Scientist: How does a binder grip a helical surface where alanines and prolines offer little to hold, and charged side chains lie around the edges? The target is a YCII-related domain-containing protein from Ralstonia.

Target sequence: MLYLILFTYRAPLDVLDRVLPAHRAHLQAHYASGHFLMSGPFFPREGGGILARGESREAIEAIVARDPFVVEQLVEARVIAWAPNRRLDEVPQAWLPEAAASTRTDEDAAARPLS

Starting minibinder: MSRYSREDLERFEELERRLERLARESEAARVVLEILRDYLRQARRGELDAFLIRVILRAITFNVEIFEELARRRRGGGGRRRAAA

Here is the predicted structure of the unmutated complex.
Amino acid sequence: MLYLILFTYRAPLDVLDRVLPAHRAHLQAHYASGHFLMSGPFFPREGGGILARGESREAIEAIVARDPFVVEQLVEARVIAWAPNRRLDEVPQAWLPEAAASTRTDEDAAARPLS
Amino acid sequence: MSRYSREDLERFEELERRLERLARESEAARVVLEILRDYLRQARRGELDAFLIRVILRAITFNVEIFEELARRRRGGGGRRRAAA
Repeated sequence: MLYLILFTYRAPLDVLDRVLPAHRAHLQAHYASGHFLMSGPFFPREGGGILARGESREAIEAIVARDPFVVEQLVEARVIAWAPNRRLDEVPQAWLPEAAASTRTDEDAAARPLS
Repeated sequence: MSRYSREDLERFEELERRLERLARESEAARVVLEILRDYLRQARRGELDAFLIRVILRAITFNVEIFEELARRRRGGGGRRRAAA
């Protein structure tokens, strides 16, 4: 089970930018604990996302509740439990132990994605 | 009036000492130590208001607690309650 943590910004960007280093410190602690897998801002910069793993939705919500952006009400946060059951081989299985692998062939890699 | 208190400075300095110990064995803690030090420099220049000081102290406190828990787990902290004799 993975968790999508989605932020919608509710404060001006200059306020978010002043808090951003504290938010990065929060990310570093949860990268160190292994709960966070990747994160980044959206484009346009109206929010951001964190891909997480943990023992339960409640554990992830407790982590999110401690984020400086959330504590200071600069964002709205949404936690979505997500169970990917397919992955490209290049995505680490350790992140998605229950996802079936899909192989990208040389022919597929040369083709443009379908519109 | 919007400057931090003596108590806030003492809290910054305590967090810095804890992170210095953790950073000896944790690259993530070292990154957070650098973040704290940059904020502390800004505070000493009068560039932080009370709102941001409160945010930083709260956030870094939680982060230090996480790093200390991880450090205990590396040393077998959870297992030491039932020490192998």

Colleague: It lays its second and third helices across that surface, combining nonpolar packing with salt bridges. All structures and outcomes here are computed predictions, untested by experiment.

Scientist: Take the binder substitution F to M at position 67. The ring rests on target A29 and A32.

Colleague: The predicted effect is negative. The mutant has no reliable placement, so contacts cannot explain why.

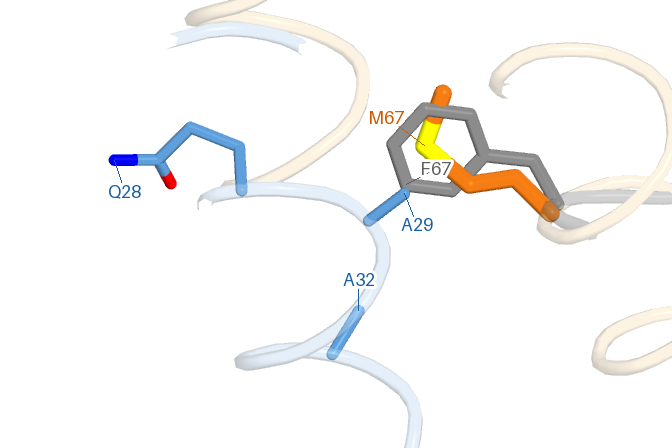
F to M at position 67 near target A29 and A32, with the old side chain gray, the new orange and target residues blue. Only one of the repeated predictions is pictured each time, with dashes for its possible hydrogen bonds; the description keeps to bonds found in a majority of the models.

Scientist: What about A to F at position 28, where alanine grazes target Q28 and A32?

Colleague: The modelled interface improves, making this the running best. The ring lies against target Q28, Y31 and A32, probably covering surface that alanine leaves open.

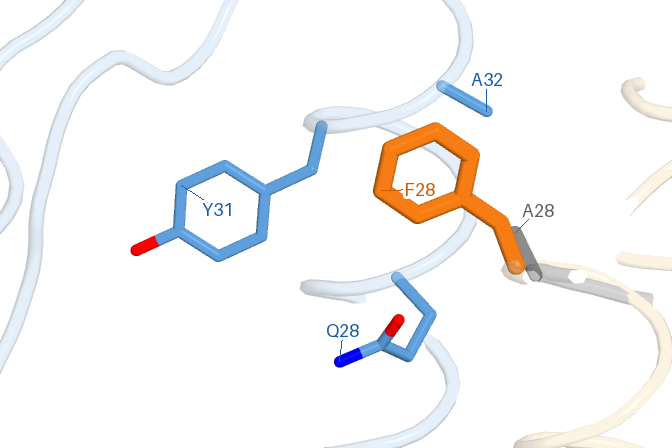
A to F at position 28, with target Q28, Y31 and A32.

Scientist: And N to Y at position 63? Asparagine hydrogen-bonds to the target's A25 backbone and touches its A29.

Colleague: Predicted affinity decreases sharply. Tyrosine hydrogen-bonds to target H26 and the R66 backbone, but binder I35 and Y39 lose packing against target A25 and A22, respectively. Its bulk may lever them away.

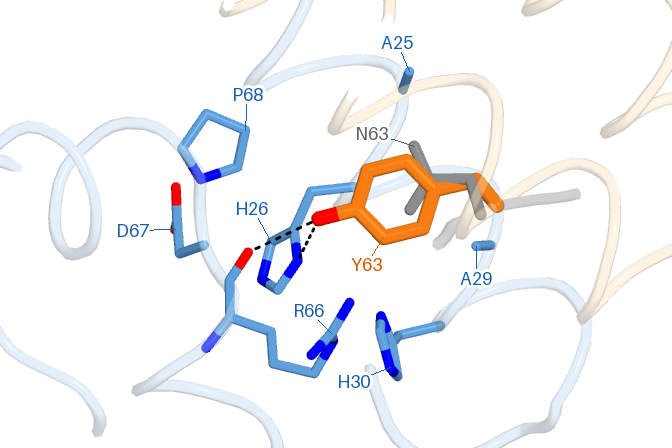
N to Y at position 63, with target A25, H26, A29 and R66.

Scientist: Suppose we make N to V at position 63, plus L to T at position 70, where leucine meets target A32 and S33?

Colleague: The predicted effect is positive, and both carry forward. Valine sits against target A25 and A29, while threonine only skims leucine's former partners. A compact nonpolar group plausibly suits those alanines, though this mutant alone cannot assign credit.

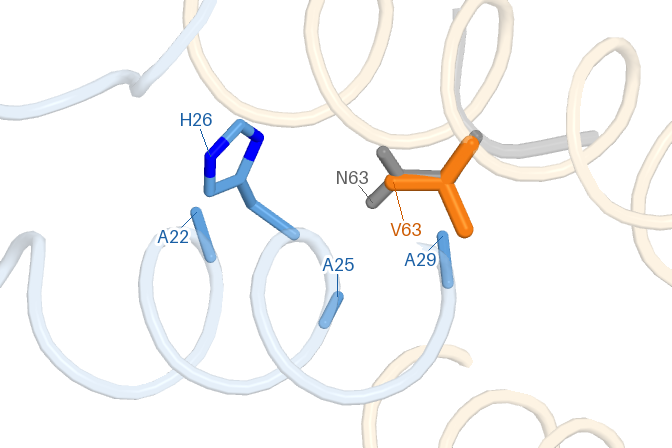
N to V at position 63, with target A25 and A29.

Scientist: How about F to L at position 28 with V to A at position 32? The ring covers target Q28, Y31 and A32, and valine meets target A25 and Q28.

Colleague: Predicted affinity is essentially unchanged, so the running best stays. Leucine retains target Y31 and A32 and makes a backbone hydrogen bond with Q28, perhaps offsetting alanine's faint contact with target A25.

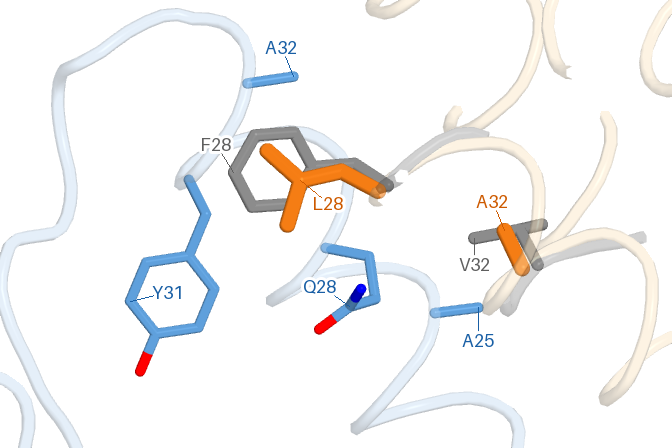
F to L at position 28 and V to A at position 32, with target A25, Q28, Y31 and A32.

Scientist: Consider T to L at position 70 with A to N at position 84. Threonine skims target A32 and S33; the alanine has no lasting partner.

Colleague: The predicted effect is neutral, and neither is kept. Leucine regains its packing, binder I66 loses target H30, and asparagine stays unengaged. This suggests binder V63 drives the earlier gain.

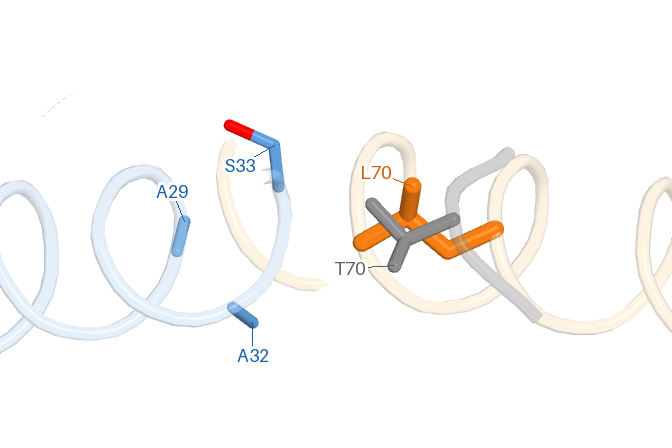
T to L at position 70, with target A32 and S33.

Scientist: What of I to L at position 35 with F to A at position 62? Isoleucine spans target P21, R24 and A25, and phenylalanine leans on target R66.

Colleague: The modelled interface deteriorates greatly. Leucine holds only target A25, and alanine scarcely reaches R66. Either loss could be responsible.

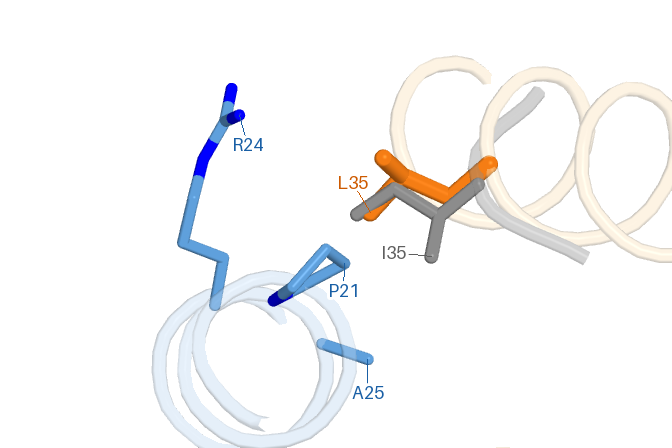
I to L at position 35, with target P21, R24 and A25.

Scientist: And I to Y at position 35 alone, over that same patch?

Colleague: The predicted effect is strongly negative. Tyrosine keeps target R24 and A25 but loses P21, suggesting that its ring fits less well than isoleucine's branched shape.

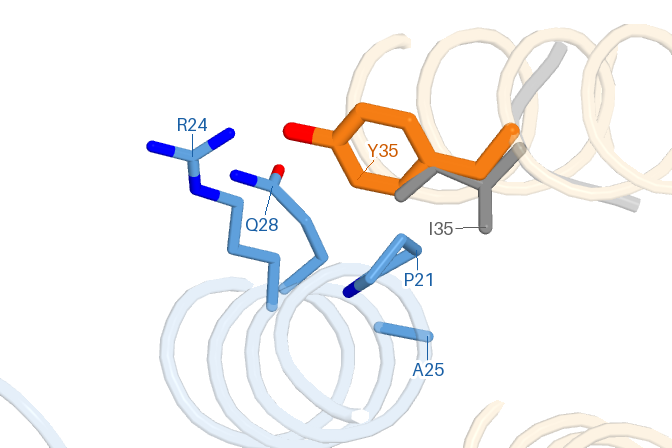
I to Y at position 35, with target P21, R24 and A25.

Scientist: What happens with A to Q at position 85, the binder's terminal residue, which has no stable target contact?

Colleague: The modelled interface holds level, and the running best stands. Glutamine finds no partner either.

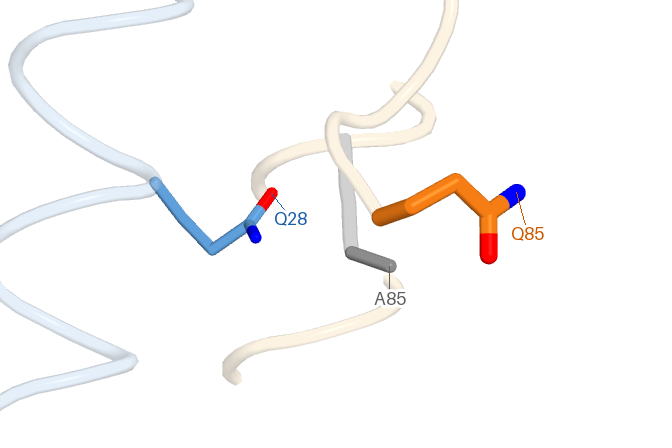
A to Q at position 85, with target Q28.

Scientist: Take I to V at position 35 with R to T at position 81. Isoleucine covers target P21, R24 and A25, while arginine has no persistent contact.

Colleague: There is a large decrease in predicted affinity. Valine reaches only target P21, and threonine contacts nothing steadily. The shorter reach at position 35 is the likelier cause, despite new packing between binder V55 and target V19.

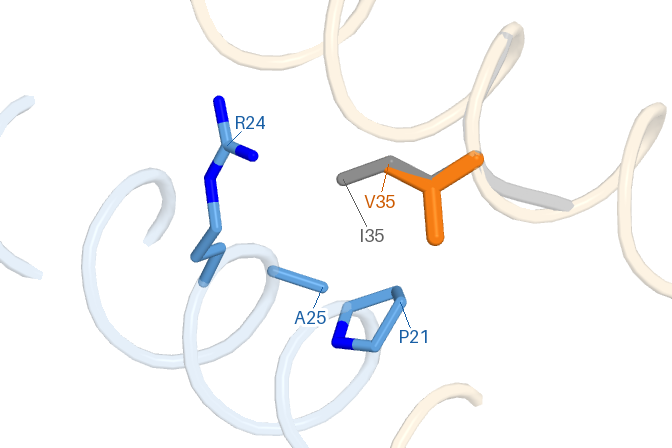
I to V at position 35, with target P21, R24 and A25.

Scientist: How about Y to G at position 39 with L to F at position 52? Tyrosine hydrogen-bonds to the target backbone at R18 and A22 and rests on P21; leucine touches target R18.

Colleague: The modelled interface deteriorates severely. Phenylalanine meets target R18 and V19, and binder A59 gains target A22, but glycine holds nothing. Binder I35 also loses target A25, and binder I66 loses target H30. Removing tyrosine's anchoring is a plausible cause, though the substitutions are not separated.

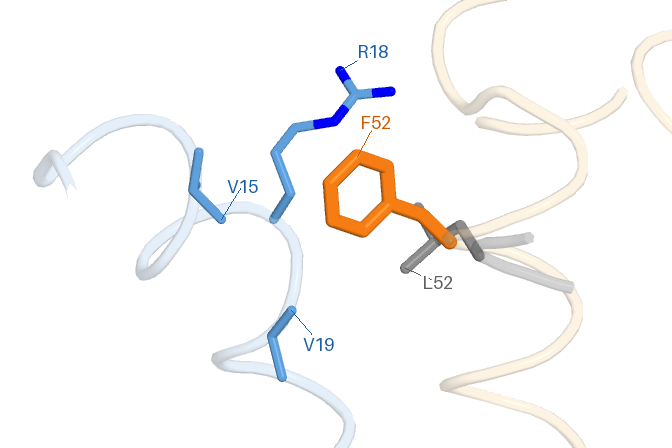
L to F at position 52, with target R18 and V19.

Scientist: And A to M at position 59, where alanine brushes target A22 and P68?

Colleague: The predicted effect is strongly negative, with no dependable bound arrangement. That space may be too tight for methionine.

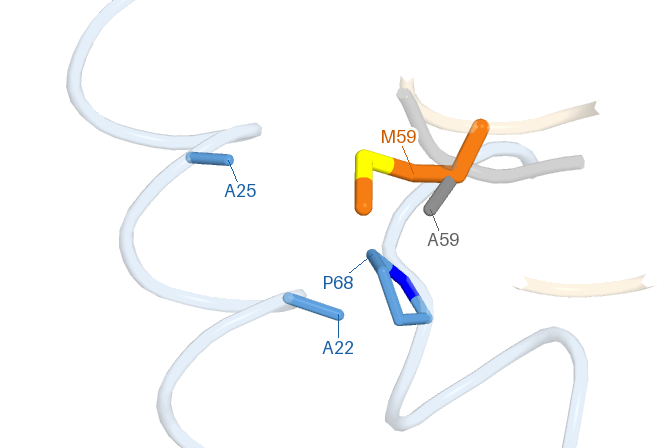
A to M at position 59, with target A22 and P68.

Scientist: Consider F to D at position 62 with A to Q at position 85. The ring leans on target R66, and the alanine is unengaged.

Colleague: Predicted affinity increases, and this mutant becomes the running best. Aspartate forms a salt bridge with target R66. Glutamine still has no partner and is neutral alone, so the charge pairing probably supplies the gain.

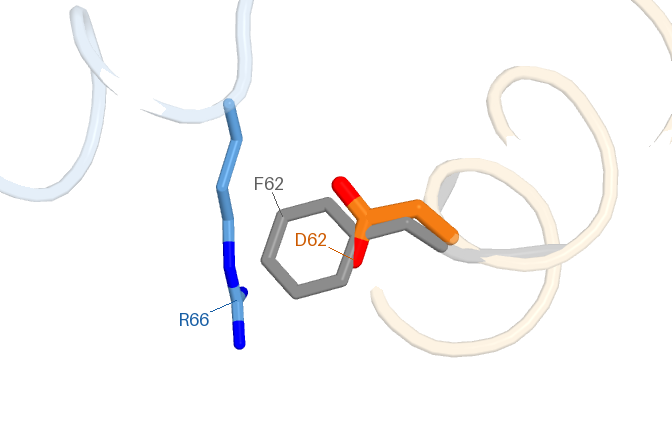
F to D at position 62, with target R66.

Scientist: What about V to W at position 32 with T to L at position 70? Valine meets target A25 and Q28; threonine grazes target A32 and S33.

Colleague: Predicted affinity decreases steeply, and the mutant cannot be placed with confidence. Leucine is tolerated at position 70 earlier, so crowding by tryptophan is the main suspect.

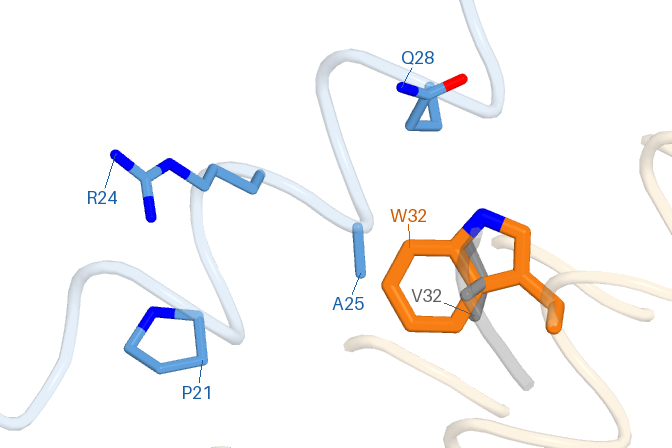
V to W at position 32, with target A25 and Q28.

Scientist: Suppose F to S at position 28 accompanies I to Y at position 35? Phenylalanine covers target Q28, Y31 and A32, and isoleucine target P21, R24 and A25.

Colleague: The modelled interface deteriorates markedly. Serine touches and hydrogen-bonds to target Q28 but gives up Y31 and A32. Tyrosine keeps isoleucine's partners this time, and binder Y39 and A59 gain packing on target A22 and P68, respectively. Lost coverage at position 28 may matter, but tyrosine alone is already costly, for reasons contacts don't fully explain.

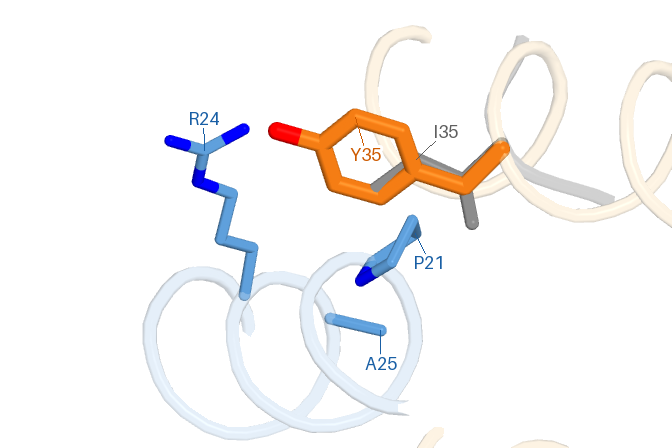
I to Y at position 35, with target P21, R24 and A25.

Scientist: And I to S at position 35 with D to P at position 62? Isoleucine occupies that same patch, and aspartate pairs with target R66.

Colleague: The predicted effect is heavily negative, and no trustworthy complex emerges. Serine offers little nonpolar surface, while proline removes the charge and may distort the helix; either could contribute.

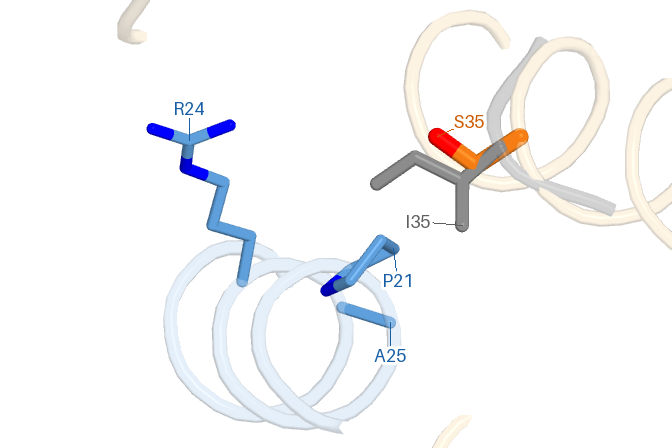
I to S at position 35, with target P21, R24 and A25.

Scientist: What of I to M at position 35 with R to Y at position 58? Isoleucine spans target P21, R24 and A25; arginine lies against target V71.

Colleague: Predicted affinity decreases, so neither is kept. Tyrosine retains target V71 and hydrogen-bonds to the R66 backbone, and binder A59 gains target A22. However, methionine misses target P21, and binder Y39 and L52 lose their hold on target R18. Those losses probably outweigh the gains.

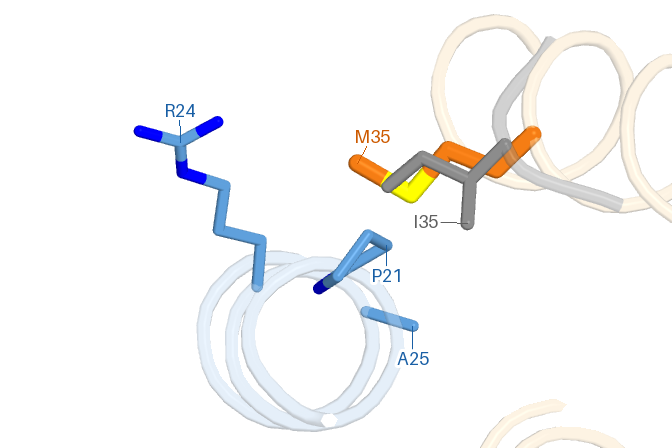
I to M at position 35, with target P21, R24 and A25.

Scientist: Which design is best overall?

Colleague: The one carrying F28, D62, V63, T70 and Q85. Its modelled interface is confident and improves greatly on the start.

Its sequence: MSRYSREDLERFEELERRLERLARESEFARVVLEILRDYLRQARRGELDAFLIRVILRAITDVVEIFEETARRRRGGGGRRRAAQ

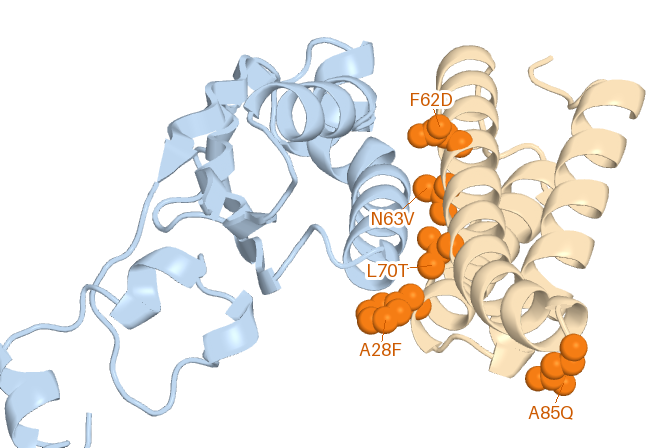
The final complex, with the target pale blue, the binder pale orange and side chains that differ from the start as orange spheres.

Scientist: So what does this target want from a binder?

Colleague: On the binder's second helix, the predictions favor a large nonpolar residue at position 28, isoleucine at 35 over target P21, R24 and A25, and retaining Y39 against the target backbone. On the third, they favor small A59, compact V63, aromatic F67 and aspartate at 62 facing target R66. Binder positions 70 and 85 appear more forgiving.

They argue against bulky side chains at binder positions 32, 59 and 63, which face small target residues. They also favor leaving I35 alone, since every mutant replacing it fares worse, although most carry another substitution too.